The target was an NYN domain-containing protein from Halobacteria.

Target sequence: MYVDGPNVLRDEFDVDLDDVRAVAERYGELSVGRLYLDENAPAGLIQAAEARGFEVVTTSGDVDVKLGVDATAATVEEAVDVLAVASRDTDFKPVLEAAAERGLATVAIAPGEHGRSDALRNTAHEAVTLD

Starting minibinder sequence: GRVRITYEFEVGGERYVYSEEVDANASLSELLYVFYEMLLYRVEVARARRVSPRRFRRLARESSEFQIRVIRELRRR

The predicted pose of the binder on its target:
């Protein structure tokens, strides 16, 4: 599971790491996914994510770029059985489409009702709204 | 304007090239489609040449670094 931290962990969505973990467990991922954060992310947030078993990826560049590149590579290399993306950013539509084309199960995870993306939801095999 | 993205890698002394033209203002979405096709080509070559798992991982890491450089260059324009 690939979590777009800046777009999911926003105050306006009232979403926390426990909500994200619960969705990951639902789809049979034995480990929690990757959480993508800006390099300036608070140490407390990083520690909270690691305590819940997330692999935290911090980047000085654009978070969406690093997530998109990593998820596309995982799809092509067949490193996962299920490709799950937690974000509202429609730029991840090709990641979900590529995974479906390669026969992977795909899940779009929206950060709350107001963070929902119809483009991602309609592309994935399953869609989940956090909260 | 259009720009040409050229990805090169080497396996067993042979050089392999993937090249594609994109709009200079291509979105991340468009670039991820191009990178998907690029990675399919790399994986196909690596499998056909029976590269070791260690070499495969090195090629994968190098291609990820290339993709990030390309996106950074295009966004700088």
């Amino acid at each position: 599971m690939y979590v777009d931290g800046p777009n999911v962990l926003r105050d306006e969505f009232d979403v926390d790491l426990d909500d994200v973990r619960a969705v990951a467990e639902r789809y049979g991922e034995l480990s929690v996914g990757r959480l993508y954060l800006d390099e300036n992310a608070p140490a407390g947030l990083i520690q909270a994510a690691e305590a819940r078993g997330f692999e935290v990826v911090t980047t000085s560049g654009d978070v969406d770029v690093k997530l998109g590149v990593d998820a596309t590579a995982a799809t092509v290399e067949e490193a996962v059985d299920v490709l799950a993306v937690a974000s509202r950013d429609t730029d991840f539509k090709p990641v979900l489409e590529a995974a479906a084309e390669r026969g992977l199960a795909t899940v779009a995870i929206a950060p709350g009702e107001h963070g929902r993306s119809d483009a991602l939801r309609n592309t994935a095999h399953e869609a989940v709204t956090l909260d | 304007g259009r720009v040409r993205i050229t990805y090169e890698f080497e396996v067993g002394g042979e050089r392999y090239v993937y090249s594609e033209e994109v709009d200079a203002n291509a979105s991340l979405s468009e670039l991820l489609y191009v990178f998907y096709e690029m990675l399919l080509y790399r994986v196909e070559v690596a499998r056909a040449r029976r590269v070791s798992p260690r070499r495969f991982r090195r090629l994968a890491r190098e291609s990820s670094e290339f993709q990030i450089r390309v996106i950074r260059e295009l966004r700088r324009r």

All structures and outcomes described here were predicted by computation, and none was measured experimentally.

The first design, L28N, replaced a leucine in the binder's first helix that rested against target D64, V65 and D91. Predicted affinity was far lower, and no reliable binding pose emerged. The polar amide was probably a poor substitute for leucine's hydrophobic packing.

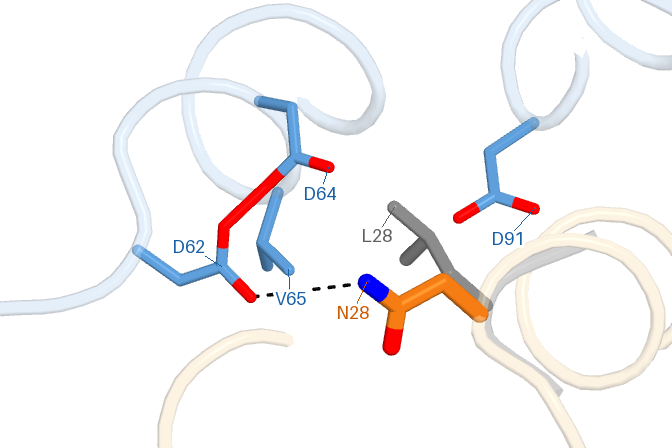
Binder L28N, with the old side chain in gray, the new one in orange, and target D62, D64, V65 and D91 in blue. Only one of the repeated predictions is pictured each time, with dashes for its possible hydrogen bonds; the description keeps to bonds found in a majority of the models.

S29G removed the neighboring serine side chain, which touched target D91 and P94. This design greatly underperformed in silico and could not be placed with confidence. Glycine may have cost both packing and helix stability in this sequence background.

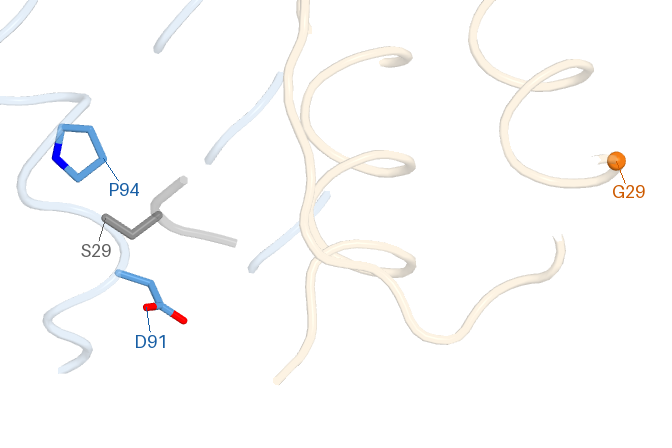
S29G, overlaid on the earlier pose, beside target D91 and P94.

S29N+Y33R changed the same serine together with a tyrosine that lay against target P94 and hydrogen-bonded to E97. Predicted affinity was far higher, and this became the parent sequence for subsequent designs. Binder N29 kept the serine's contacts, while R33 stayed on P94 and formed a salt bridge with E97, although binder L32 lost contact with P94. The charge pairing plausibly helped, but neither substitution was tested alone.

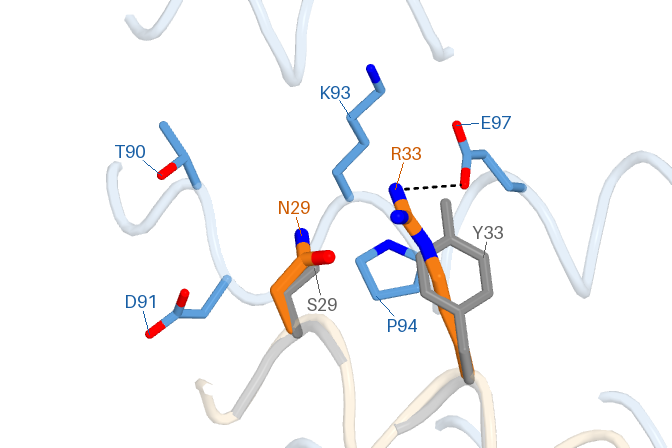
S29N+Y33R with target D91, P94 and E97.

L32Q+R33S altered a leucine lying against target G68 and the arginine engaging P94 and E97. The result was expected to be a much weaker binder, and its pose was uncertain. Loss of hydrophobic packing, of the salt bridge, or of both could have been responsible.

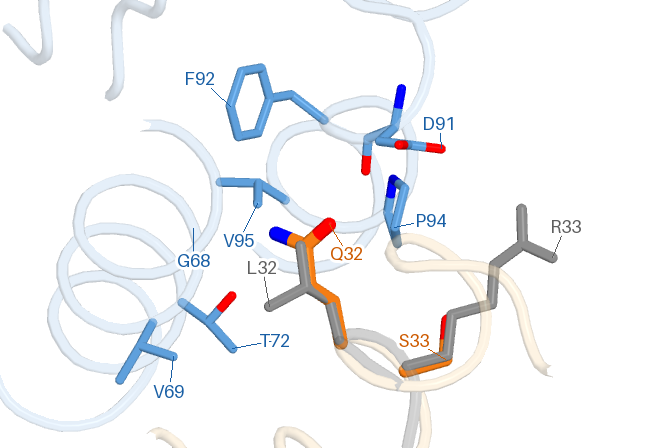
L32Q+R33S, overlaid on the earlier pose, near target G68 and P94.

N29W+R72Y replaced the asparagine on target D91 and P94 and a second-helix arginine that grazed target T59 and S60. It underperformed by a wide margin in silico, yielding no dependable complex. Tryptophan may have been too bulky, though its effect could not be separated from tyrosine's.

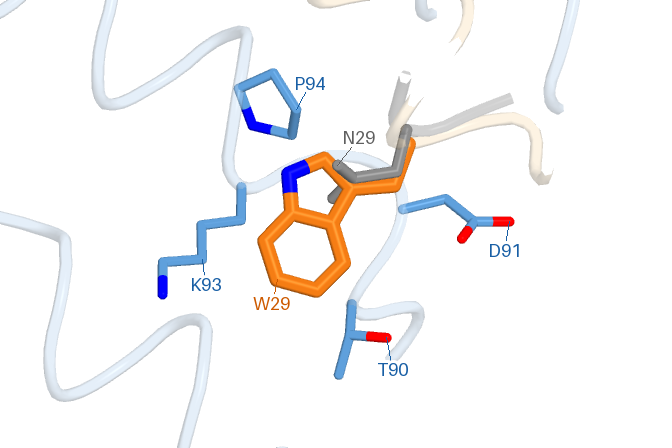
N29W among target T90, D91, K93 and P94.

In L28Y+R42N, the substitutions fell on the leucine contacting target D64, V65 and D91 and an arginine paired with target E77. Predicted affinity was much lower, with no credible pose. Crowding by the ring and removal of the salt bridge were both possible causes.

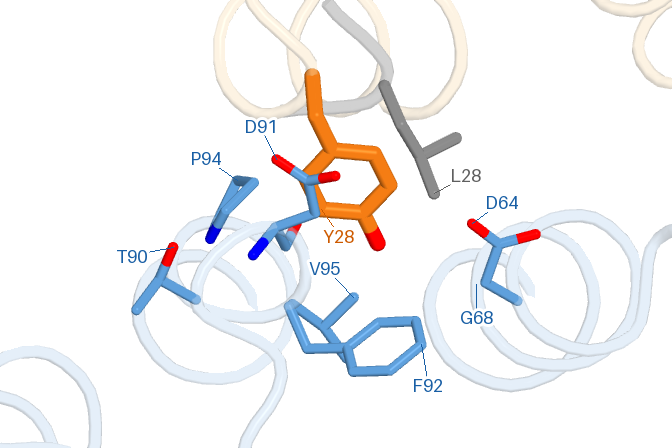
L28Y, overlaid on the earlier pose, near target D64, D91 and F92.

N29V+F56I exchanged the asparagine beside target D91 and P94 and a second-helix phenylalanine resting on target E77. A far weaker binder was expected, and the interface was unresolved. Either beta-branched replacement might have fitted its helical site poorly.

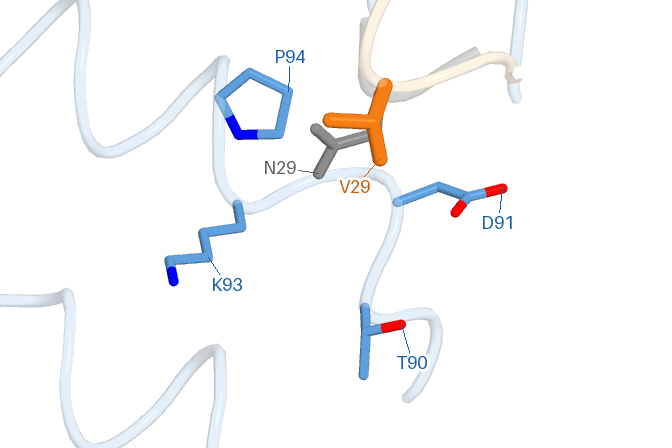
N29V facing target D91 and P94.

L32M changed only the leucine over target G68. The design underperformed heavily in silico, leaving its placement in doubt. Since methionine is also hydrophobic, leucine's compact, branched shape probably mattered.

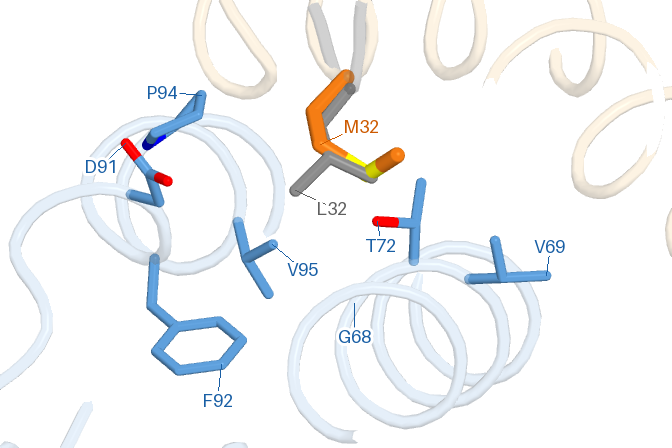
L32M with target G68, V69, F92 and V95.

L40V shortened a first-helix residue that contacted target V76 and R102. Predicted affinity was lower. Valine still reached V76 but not R102, and binder Y36 lost its packing and hydrogen bond with target E101. The longer leucine appeared to support this edge of the interface.

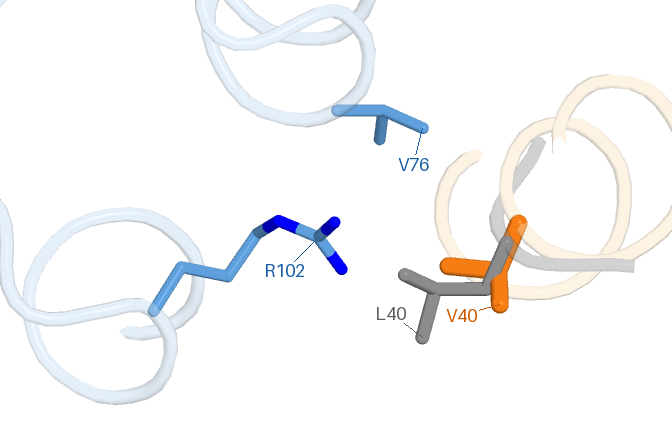
L40V beside target V76 and R102.

L32F put an aromatic ring in place of the leucine on target G68. This design underperformed in silico. The ring kept G68 and added target F92 and V95, but binder N29, Y36 and I68 lost their packing against target D91, E101 and V69, respectively. The extra bulk seemingly gained local contact at the expense of the overall fit.

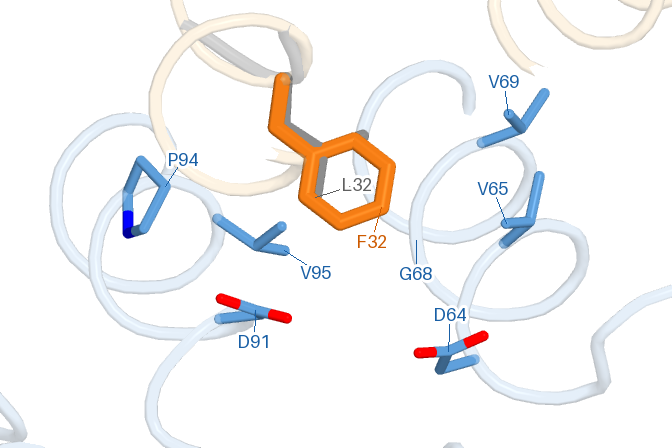
L32F near target G68, D91 and V95.

R47Q neutralized a first-helix arginine that sat close to the likewise positive target R102. Predicted affinity was far lower. Glutamine made no lasting target contact, and target E101 traded its interactions with binder Y36 for a salt bridge to binder R33. That rearrangement may have outweighed any relief from repulsion.

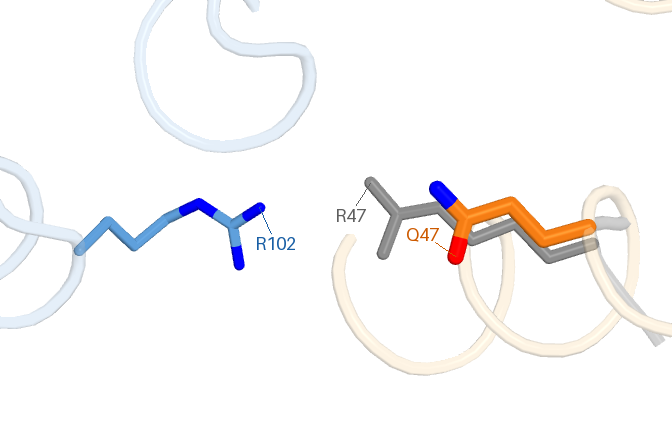
R47Q with target R102.

F35V replaced a first-helix phenylalanine that had no consistent contact with the target. The design was expected to be a stronger binder and became the parent sequence. Valine settled against target V69 and T72, while binder I68 reached target K66 and binder R72 hydrogen-bonded to target T59 and the S60 backbone. The smaller side chain probably let both helices sit more closely on the target.

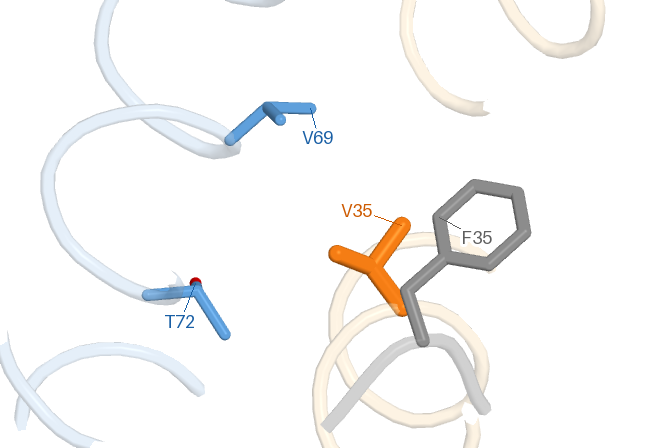
F35V facing target V69 and T72.

V43R introduced a charge where a first-helix valine touched target V76. Predicted affinity was lower than for the parent sequence. Arginine retained that packing, hydrogen-bonded to the V76 backbone and paired with target E78, but also approached target R102. Repulsion there, or the cost of ordering a long side chain, may have exceeded the gains.

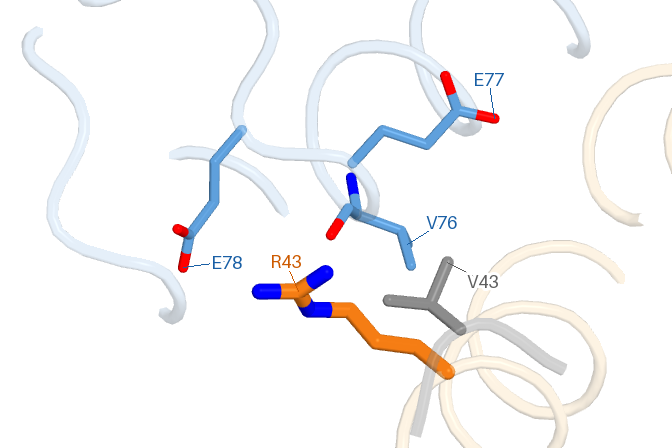
V43R alongside target V76, E77 and E78.

N29G stripped away the side chain resting on target D91 and P94. Predicted affinity was essentially unchanged, and the parent sequence was retained. The glycine backbone hydrogen-bonded to D91, and binder L28 and L32 gained packing, whereas binder R33 lost its bridge to target E97 and binder L39 left target T72. These changes may have balanced. The contrast with S29G suggested that tolerance of glycine depended on the surrounding sequence.

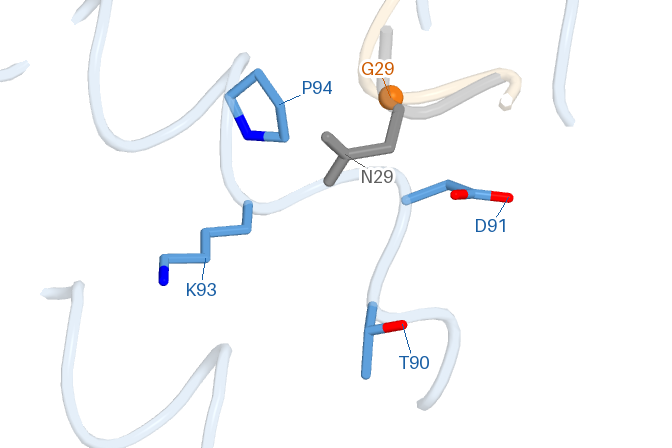
N29G near target D91 and P94.

L28F+V35F enlarged the leucine on target D64 and D91 and reverted the valine on target V69 and T72. It greatly underperformed in silico, and no convincing arrangement was found. The reversion undid an earlier gain, but F35 had previously allowed a defined pose, so the ring at binder position 28 probably contributed.

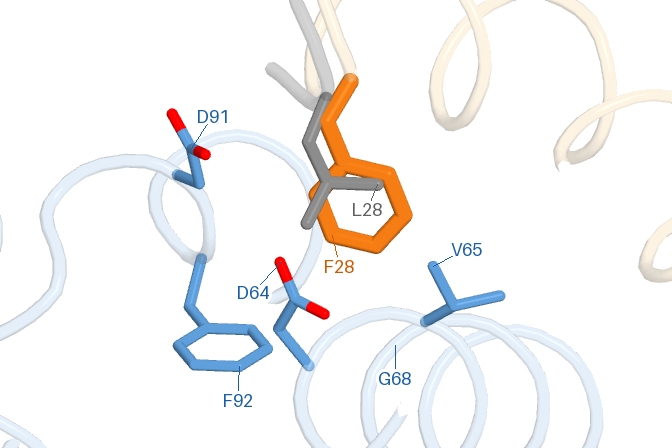
L28F among target D64, V65, D91 and F92.

E62D shortened a second-helix glutamate with no regular partner on the target. The design performed comparably in silico and was not carried forward. Aspartate also stayed clear of the target, consistent with a peripheral position, although binder R72 exchanged its hydrogen bond to target S60 for contact with G61.

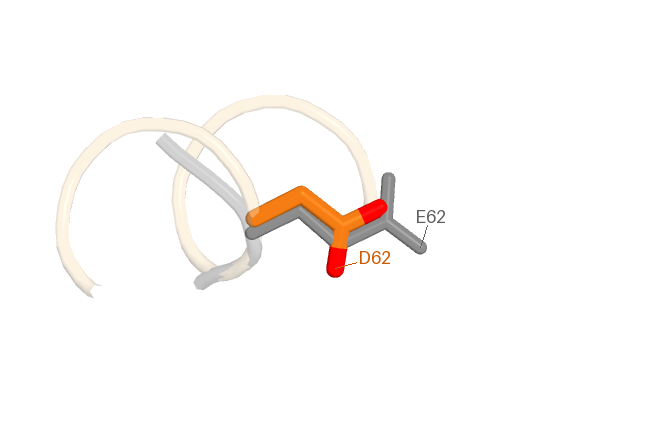
Binder E62D, with no target residue near enough to be drawn.

R72F replaced the arginine that now hydrogen-bonded to target T59 and the backbones of S60 and D62. A much weaker binder was expected, without a trustworthy pose. The phenyl ring could not form such bonds and presumably suited this polar loop poorly.

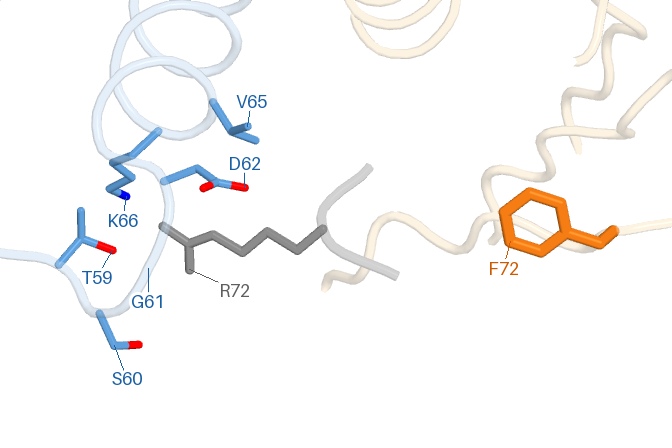
R72F, overlaid on the earlier pose, beside target T59, S60, G61 and D62.

R72E reversed the charge of that same loop-bound arginine. It outperformed the parent sequence in silico and was kept. Glutamate lay against target G61, D62 and V65 and maintained a hydrogen bond to the D62 backbone. A snugger fit may have helped, but the contacts did not fully explain the gain, since glutamate also sat near the negative charge of D62.

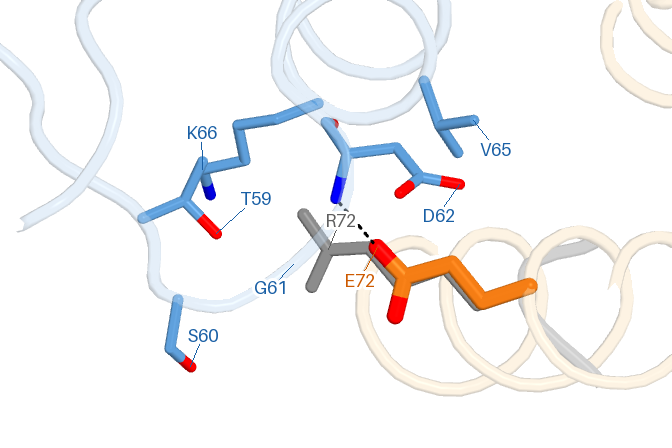
R72E with target G61, D62 and V65.

The best design overall carried S29N+Y33R+F35V+R72E. Its interface was modelled with confidence, and its predicted affinity was far higher than that of the starting minibinder.

Final sequence: GRVRITYEFEVGGERYVYSEEVDANASLNELLRVVYEMLLYRVEVARARRVSPRRFRRLARESSEFQIRVIEELRRR

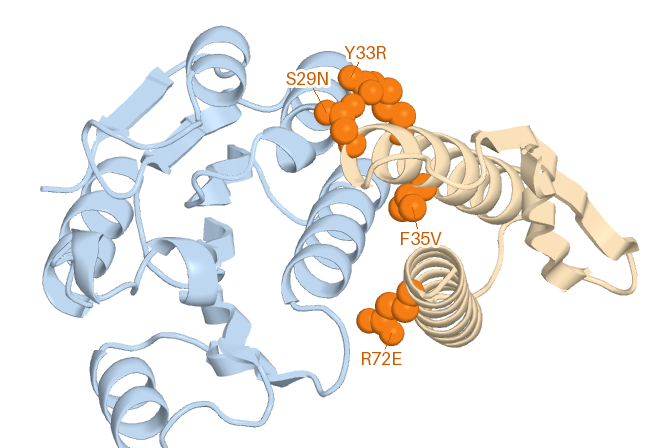
The final complex, with the target in pale blue, the binder in pale orange and the substituted side chains as orange spheres.

Taken together, the predictions favored a first helix presenting closely fitted aliphatic side chains. These were binder L28 against target D64 and D91, L32 against G68, V35 against V69 and T72, and L40 and V43 against V76. Binder L39 and Y36, neither of which was varied, completed this face, with Y36 hydrogen-bonded to target E101. On the second helix, binder Q67, I68 and I71 covered the target's V65 to V69 region.

Around this core, the predictions favored polar residues: binder N29 with R33 near target P94, and glutamate at binder position 72 beside the target loop. Binder R42, R47 and R75 formed salt bridges with target E77, E78 and the D62 and D64 pair, respectively, although the R33 bridge did not persist in the final model. The predictions disfavored the tested replacements of binder L28 and L32, phenylalanine at positions 35 and 72, shortening of L40, arginine at position 43 and neutralization of R47. Added contacts alone did not ensure higher predicted affinity, which appeared to depend on the fit of both helices together.